# Nanobody substitutions against a Paenibacillaceae DUF5348 domain-containing protein

Target, the DUF5348 domain-containing protein: MRKNAFLTYDPSKDQWGVKLRGRWYRMSCGERFGLKIGRTYVGCRLELDTTWYVELPDNTRFILHPRSAYSVSVEA

Starting nanobody, numbered sequentially along the chain: QVQLQESGGGLVAAGGSLRLSCAASGNVDGLVSLGWYRQAPGKERELVASIFITGSTKYADSVKGRFTISRDNAKNTVYLAMASLKPEDTAVYYCAAADYRNWFARPDNAKDMDYWGQGTQVTVSS

Co-folded model of the target and the binder:
Amino acid sequence: MRKNAFLTYDPSKDQWGVKLRGRWYRMSCGERFGLKIGRTYVGCRLELDTTWYVELPDNTRFILHPRSAYSVSVEA
Amino acid sequence: QVQLQESGGGLVAAGGSLRLSCAASGNVDGLVSLGWYRQAPGKERELVASIFITGSTKYADSVKGRFTISRDNAKNTVYLAMASLKPEDTAVYYCAAADYRNWFARPDNAKDMDYWGQGTQVTVSS
Repeated sequence: MRKNAFLTYDPSKDQWGVKLRGRWYRMSCGERFGLKIGRTYVGCRLELDTTWYVELPDNTRFILHPRSAYSVSVEA
Repeated sequence: QVQLQESGGGLVAAGGSLRLSCAASGNVDGLVSLGWYRQAPGKERELVASIFITGSTKYADSVKGRFTISRDNAKNTVYLAMASLKPEDTAVYYCAAADYRNWFARPDNAKDMDYWGQGTQVTVSS
């Protein structure tokens, strides 16, 4: 079942994750989820190179900024 | 659900131009990709052009420089401007779209498209 959440950065662990029902879940490299663009969620894959980014299905790299929270849809 | 309606097909002389339209209706806010595919007799359906929600486009090599895909978001309509048409462009042209549900769906892969129009015939005479 897909859940709406905010993807946030934990600088102490260099990790991105979501809080679901009061519990933190780390998102691993290679993990897919929906990133909100406009009125819909676009499938993407979390990756780390020199910086954290998500790769979209059109091969666009969307850089994740550590101080931002991103609206996402995750499989729970 | 989403309905796709193509228009603008027809008979045109070689070297001519044609503009196809695809109007999307229904639950269109979830669409992440729209595109044009074509199928000639005895051939498999192939990508012609696609446009992704980011605005990025892809074209088949055989149409690059001659065809242009564009989108009017206010009208939920995608267009294919075809120029310098050749007899080998003769085919049924299909509008196709994918929505958000398959996070692995590629914008340029017919098997990943969720919705298809009925098709419009383009015939290019020599």

All structures here are computed, and every reported effect reflects a model's assessment of the predicted interface rather than a measurement.

## Contacts at the target's Asp58, Arg39, Arg32 and Arg2

In round 1, the binder bearing Ser56→Lys + Pro107→Arg is predicted to stick to the target far worse than the starting design, which is the initial reference. In the reference, Ser56 of CDR2 hydrogen-bonds to the target's Asp58, and Pro107 of CDR3 rests against the target's Pro57 and Asp58. The variant has no reliable pose. Long cationic side chains may fit poorly here despite the nearby acid.

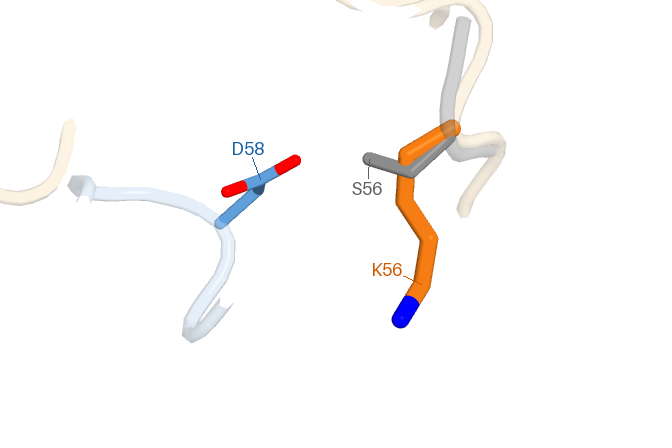
Ser56→Lys near the target's Asp58, overlaid on the earlier pose, with the old side chain gray, the new one orange and target residues blue. In every panel, a dashed line is a polar contact in that particular model; some don't hold up in repeat predictions, and the text doesn't count them.

Round 2 tests Asp29→His + Phe104→Arg, which greatly weakens predicted binding. In CDR1, His29 still lies against the target's Arg39 but loses the salt bridge that Asp29 made. In CDR3, Arg104 keeps the contact that Phe104 had with the target's Arg32, now bringing like charges together. Either change could contribute.

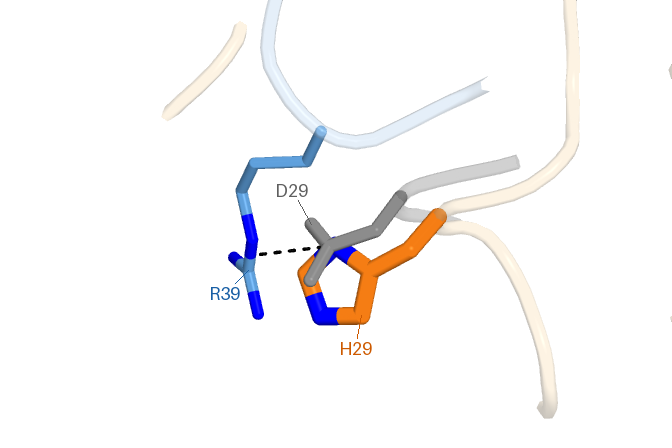
Asp29→His beside the target's Arg39.

In round 3, the Arg101→Phe variant performs far worse than the reference in the model. Arg101 of CDR3 forms a backbone hydrogen bond to the target's Arg2, and the variant cannot be placed with confidence. Phenylalanine could in principle keep such a bond, so this contact does not explain the decline.

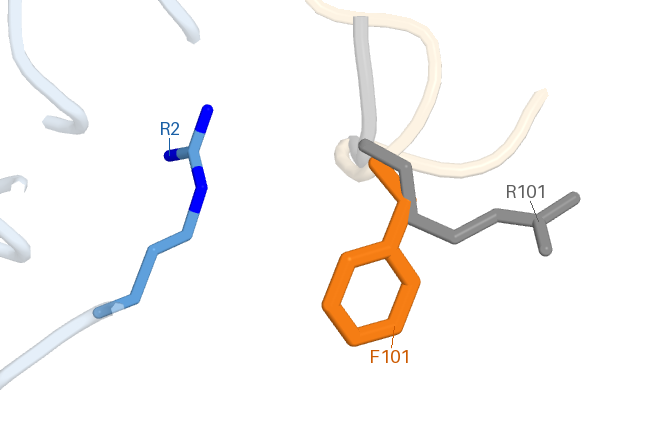
Arg101→Phe beside the target's Arg2.

Round 4 evaluates Arg101→Phe + Phe104→Arg, and the computed effect is strongly unfavorable. These CDR3 positions meet the target's Arg2 and Arg32 in the reference, but no dependable pose emerges. Arg104 evidently does not rescue Phe101 in this background.

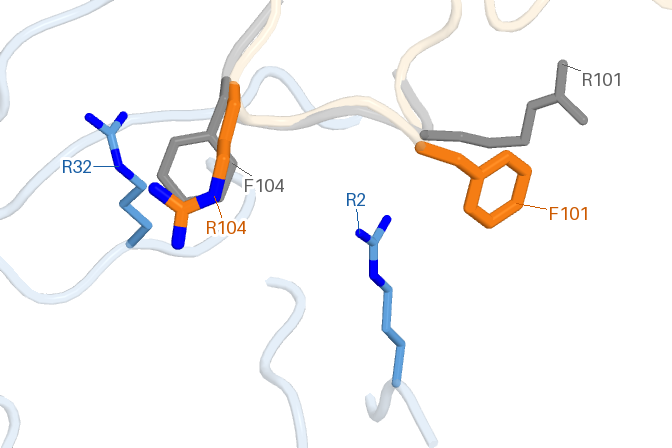
Phe104→Arg + Arg101→Phe with the target's Arg2 and Arg32.

In round 5, the Asp29→His + Tyr100→Ala + Arg101→Phe + Lys111→Glu variant shows better predicted binding and becomes the reference. His29 trades the salt bridge for a hydrogen bond to the target's Arg39, stays packed against it, and adds a backbone hydrogen bond to the target's Thr40. Phe101 retains the backbone bond to the target's Arg2 and now also packs against that residue.

Elsewhere in CDR3, Tyr100 only grazed the target's Arg2, Thr40 and Tyr41, and Ala100 grazes just the latter two. Position 111 makes no lasting contact before or after. The binder's Val32 and Ile53 gain packing on the target's Val42 and Thr40, respectively. Removing the bulky tyrosine may let the loops settle differently, but no substitution is isolated. His29 and Phe101 both appeared in poorer variants earlier, so their surroundings seem to matter.

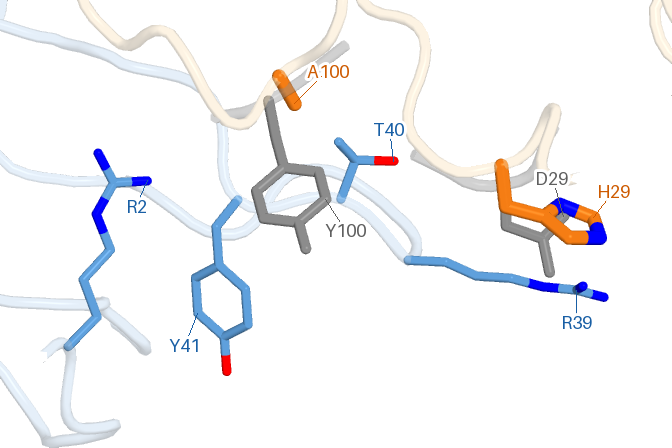
Asp29→His + Tyr100→Ala with the target's Arg2, Arg39, Thr40 and Tyr41.

## The CDR2 and CDR3 contact surfaces

In round 6, predicted affinity falls steeply for the Thr54→Val + Ser56→Lys + Lys58→Asn + Phe104→Trp variant. Its pose is uncertain. The substitutions remove both CDR2 hydroxyls that bond to the target's Asp58, a plausible cause, and enlarge the ring facing the target's Arg32. The binder's Lys58 had no stable contact to lose.

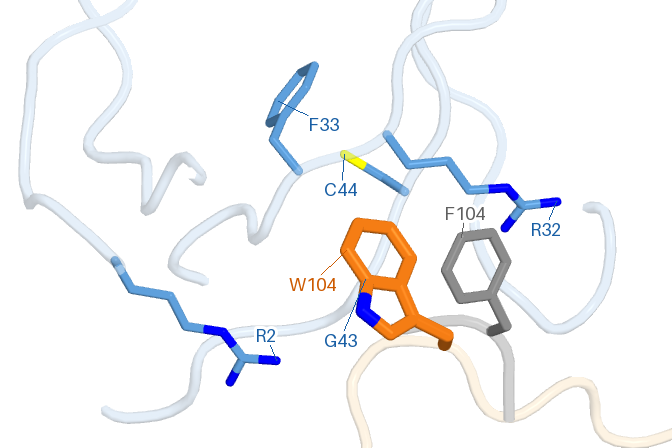
Phe104→Trp with the target's Arg2, Arg32, Phe33, Gly43 and Cys44.

In round 7, the binder bearing Trp103→Asp + Phe104→Leu + Ala105→Gln + Pro107→Ser is expected to stick far worse than the reference. Trp103 of CDR3 covers a broad strand surface on the target: Arg2, Arg32, Phe33, Gly34, Gly43, Ser73 and Val74. A small charged aspartate is unlikely to replace that packing. However, the other substitutions also alter residues that touch the target's Arg32, Pro57 and Asp58, and there is no trustworthy pose to help separate them.

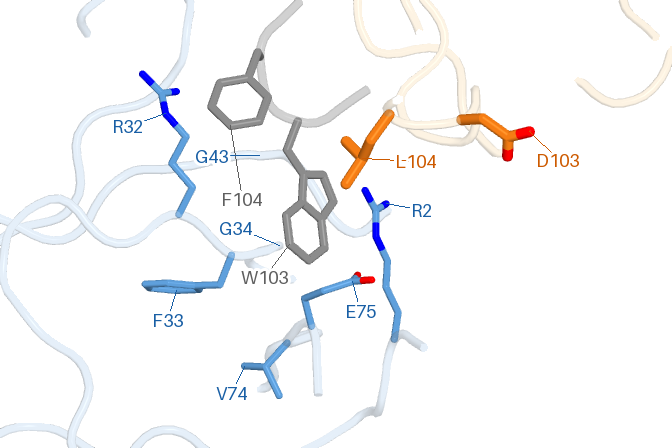
Trp103→Asp + Phe104→Leu overlaid on the earlier pose, with target residues including Arg2, Arg32, Phe33 and Val74.

Round 8 tests Phe101→Asp, which leaves predicted binding about as it is. Asp101 loses the packing on the target's Arg2 but keeps the backbone hydrogen bond, suggesting that the ring is dispensable in this background. Phe101 is retained.

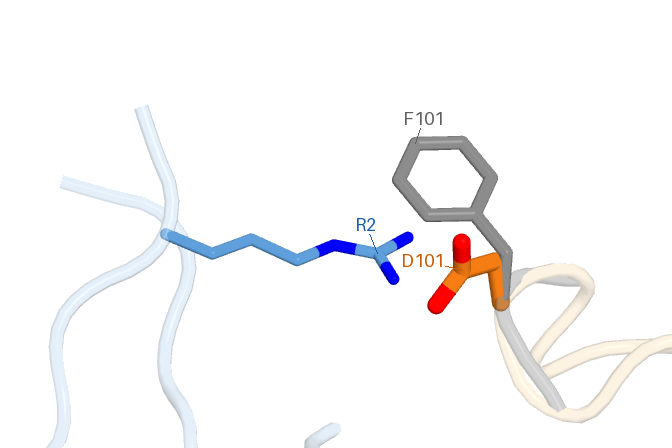
Phe101→Asp beside the target's Arg2.

In round 9, the Val32→Ile + Phe52→Trp + Thr54→Ser + Phe101→Tyr variant is predicted to perform far below the reference. Val32 of CDR1 and Phe52 of CDR2 both pack on the target's Val42, and Phe52 also meets the target's Pro57 and Asp58. Enlarging both may crowd this patch. Ser54 and Tyr101 could in principle keep the bonds to the target's Asp58 and Arg2, but the model finds no convincing placement.

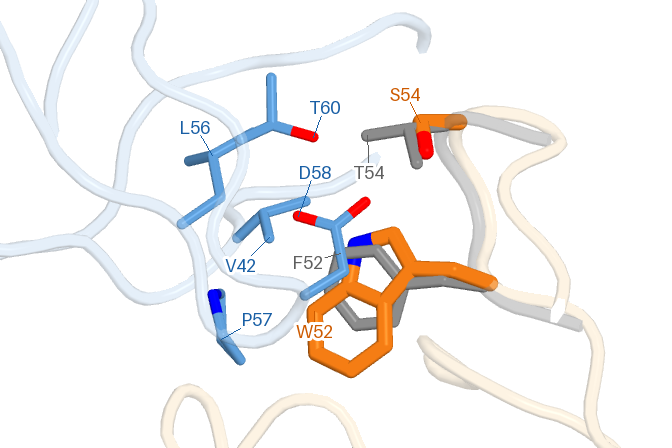
Phe52→Trp + Thr54→Ser overlaid on the earlier pose, with the target's Val42, Leu56, Pro57, Asp58 and Thr60.

## CDR1 and the patch around the target's Val42

Round 10 evaluates Gly30→Arg + Leu31→Ile, and the predicted effect is favorable, making this variant the reference. Neither CDR1 position holds a steady contact before or after, and the binder's His29 loses its hydrogen bond to the target's Arg39. The contacts therefore do not account for the gain, though replacing a flexible glycine might influence loop shape.

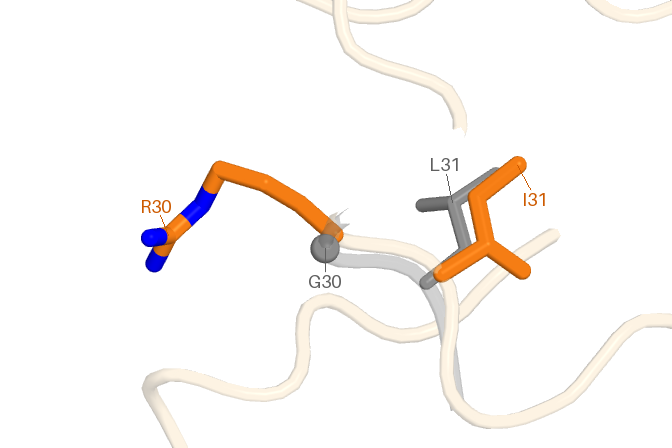
Gly30→Arg + Leu31→Ile, with no target residue near enough to be drawn.

In round 11, the Phe52→Leu + Phe104→Leu variant shows much poorer predicted binding. No reliable pose results. Leucine preserves hydrophobicity but lacks the flat ring that Phe52 lays against the target's Val42, Pro57 and Asp58, which may be the problem. The simultaneous change opposite the target's Arg32 prevents a firm assignment.

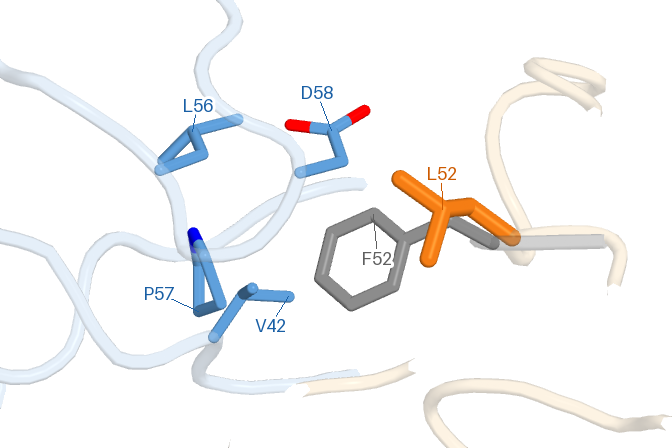
Phe52→Leu overlaid on the earlier pose, with the target's Val42, Leu56, Pro57 and Asp58.

In round 12, predicted affinity falls for the Ile53→Leu variant. Ile53 of CDR2 packs on the target's Thr40 and Val42, whereas Leu53 reaches only Val42. The two side chains are isomers, so the result suggests that branching close to the backbone suits this spot.

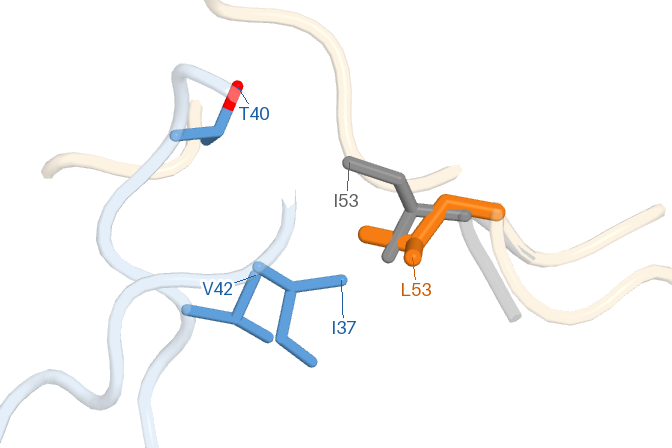
Ile53→Leu with the target's Ile37, Thr40 and Val42.

## The target's Arg32 and the surroundings of CDR2

In round 13, the binder bearing Phe104→Arg is predicted to stick better than the reference and replaces it. Like Phe104, Arg104 packs on the target's Arg32, although it places two positive charges close together. Arginines can stack through their flat guanidinium groups, but the contacts do not establish why this is preferred. The substitution was also part of the much poorer variants of rounds 2 and 4, so the benefit may depend on the rest of the binder.

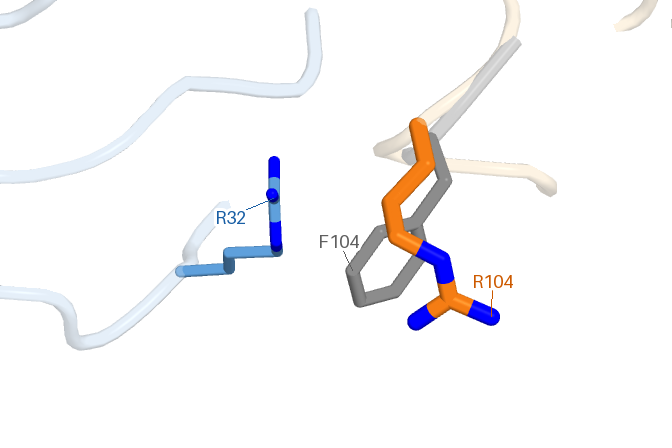
Phe104→Arg beside the target's Arg32.

Round 14 tests Thr57→Ile, which leaves computed binding essentially unchanged. This CDR2 position has no persistent target contact with either side chain. The binder's Pro107 loses its packing on the target's Pro57 at no evident cost, and Thr57 is retained.

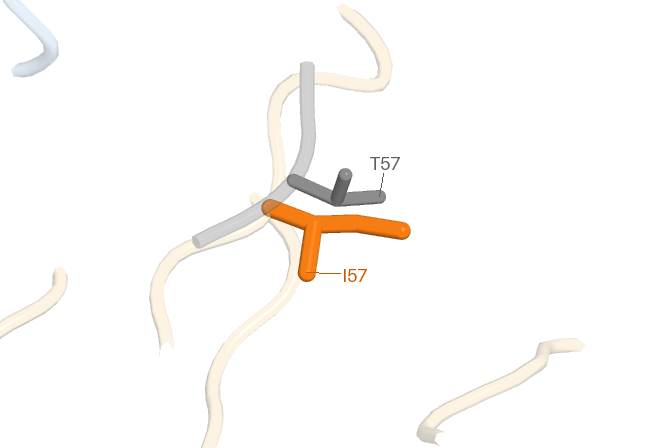
Thr57→Ile, with no target residue within drawing distance.

In round 15, the Phe52→Ser + Ile53→Lys + Thr54→Glu + Arg104→Glu variant performs far worse in the prediction. Its placement is unresolved. Polar or charged residues replace the hydrophobic pair covering the target's Thr40, Val42 and Leu56 through Asp58, and an acid replaces a hydrogen-bond donor to Asp58. Any charge complementarity between Glu104 and the target's Arg32 appears insufficient to compensate.

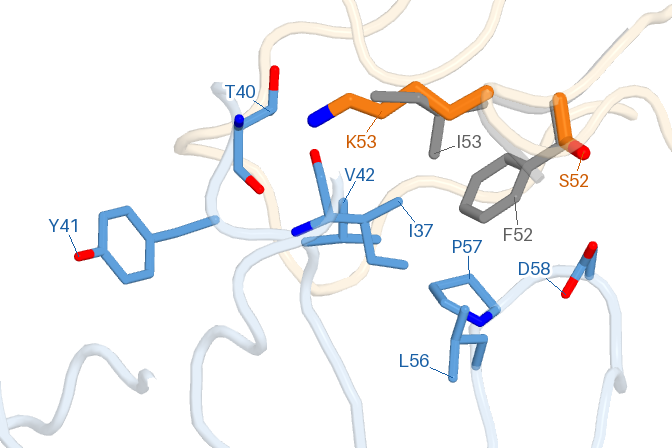
Phe52→Ser + Ile53→Lys overlaid on the earlier pose, with target residues including Thr40, Val42, Leu56, Pro57 and Asp58.

Round 16 evaluates His29→Phe + Ile53→Leu + Ser56→Gly + Ala105→Gly, and the modelled effect is strongly unfavorable. No pose is well supported. Leu53 was already detrimental alone, and Gly56 lacks the hydroxyl that bonds to the target's Asp58. The consequences for position 29's backbone bond to the target's Thr40, and for position 105's slight contact with the target's Pro57, are unknown.

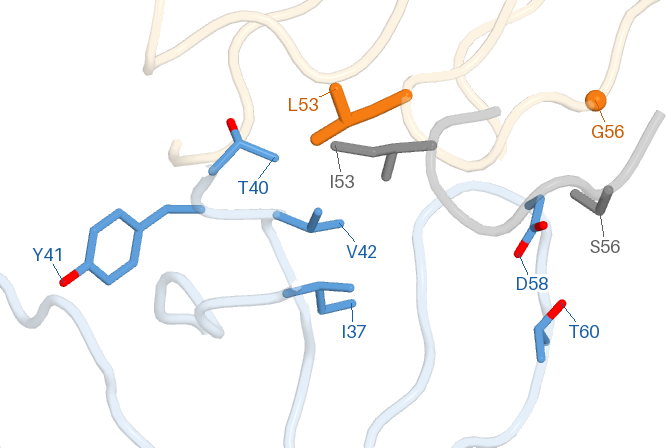
Ile53→Leu + Ser56→Gly with target residues including Thr40, Val42 and Asp58.

## The target's Asp58 and its strand surface

In round 17, the Ser56→Gly + Phe101→Trp variant shows much poorer predicted binding. Trp101 preserves both the backbone bond and the packing at the target's Arg2, while Gly56 loses the hydrogen bond to the target's Asp58 and only brushes it. The missing hydroxyl is the likelier cause, although it is not tested alone.

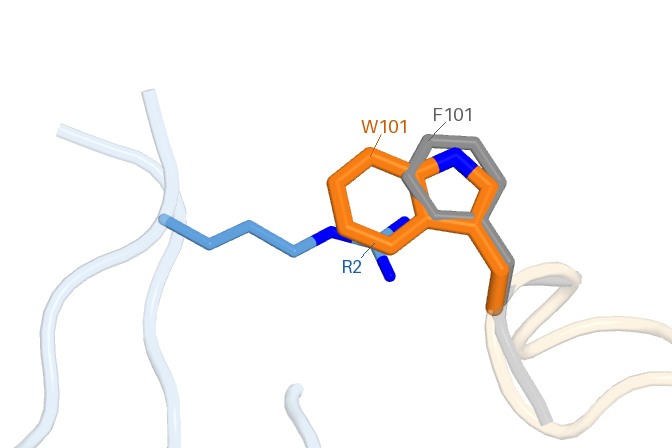
Phe101→Trp beside the target's Arg2.

In round 18, predicted affinity drops sharply for the Trp103→Phe variant. Phe103 keeps contact with the target's Arg2, Phe33, Gly34 and Gly43 but no longer reaches Arg32, Ser73 or Val74. The binder's Phe52 also loses its packing on the target's Leu56. A single ring appears too small to span the surface that the indole covers.

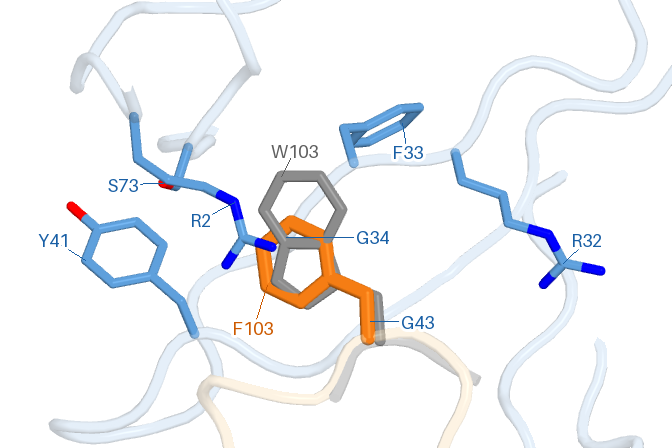
Trp103→Phe with target residues including Arg2, Arg32, Phe33, Gly34, Gly43 and Ser73.

## The resulting interface

The best design is that of round 13, carrying Asp29→His + Gly30→Arg + Leu31→Ile + Tyr100→Ala + Arg101→Phe + Phe104→Arg + Lys111→Glu. It is predicted to bind far better than the starting nanobody, with a confidently modelled interface.

Its sequence is: QVQLQESGGGLVAAGGSLRLSCAASGNVHRIVSLGWYRQAPGKERELVASIFITGSTKYADSVKGRFTISRDNAKNTVYLAMASLKPEDTAVYYCAAADAFNWRARPDNAEDMDYWGQGTQVTVSS

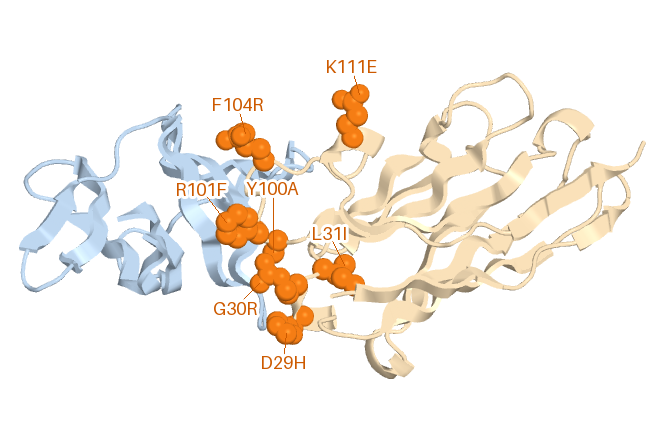
The whole final complex, with the target pale blue, the binder pale orange and side chains that differ from the start as orange spheres.

The predictions favor a binder that keeps Trp103 across the target's strand surface and Ile53 against its Thr40 and Val42, since even conservative replacements at these positions do worse. They also favor Val32 and Phe52 around the target's Val42, the hydroxyls of Thr54 and Ser56 at its Asp58, and Pro107 against its Pro57 and Asp58. The evidence for these five positions comes from contacts and combined substitutions only.

Near the target's Arg2, Arg32 and Thr40, the preferences appear to depend on context. Binder positions 29 and 101 make backbone hydrogen bonds, and 101 accepts either phenylalanine or aspartate once the other round 5 substitutions are present. Arginine is favored at 104 in the improved background despite facing another arginine, so charge pairing alone is a poor guide. The predictions argue against shrinking Trp103, resizing or charging the binder's hydrophobic cluster at Val42, and removing the hydroxyls that engage the target's Asp58.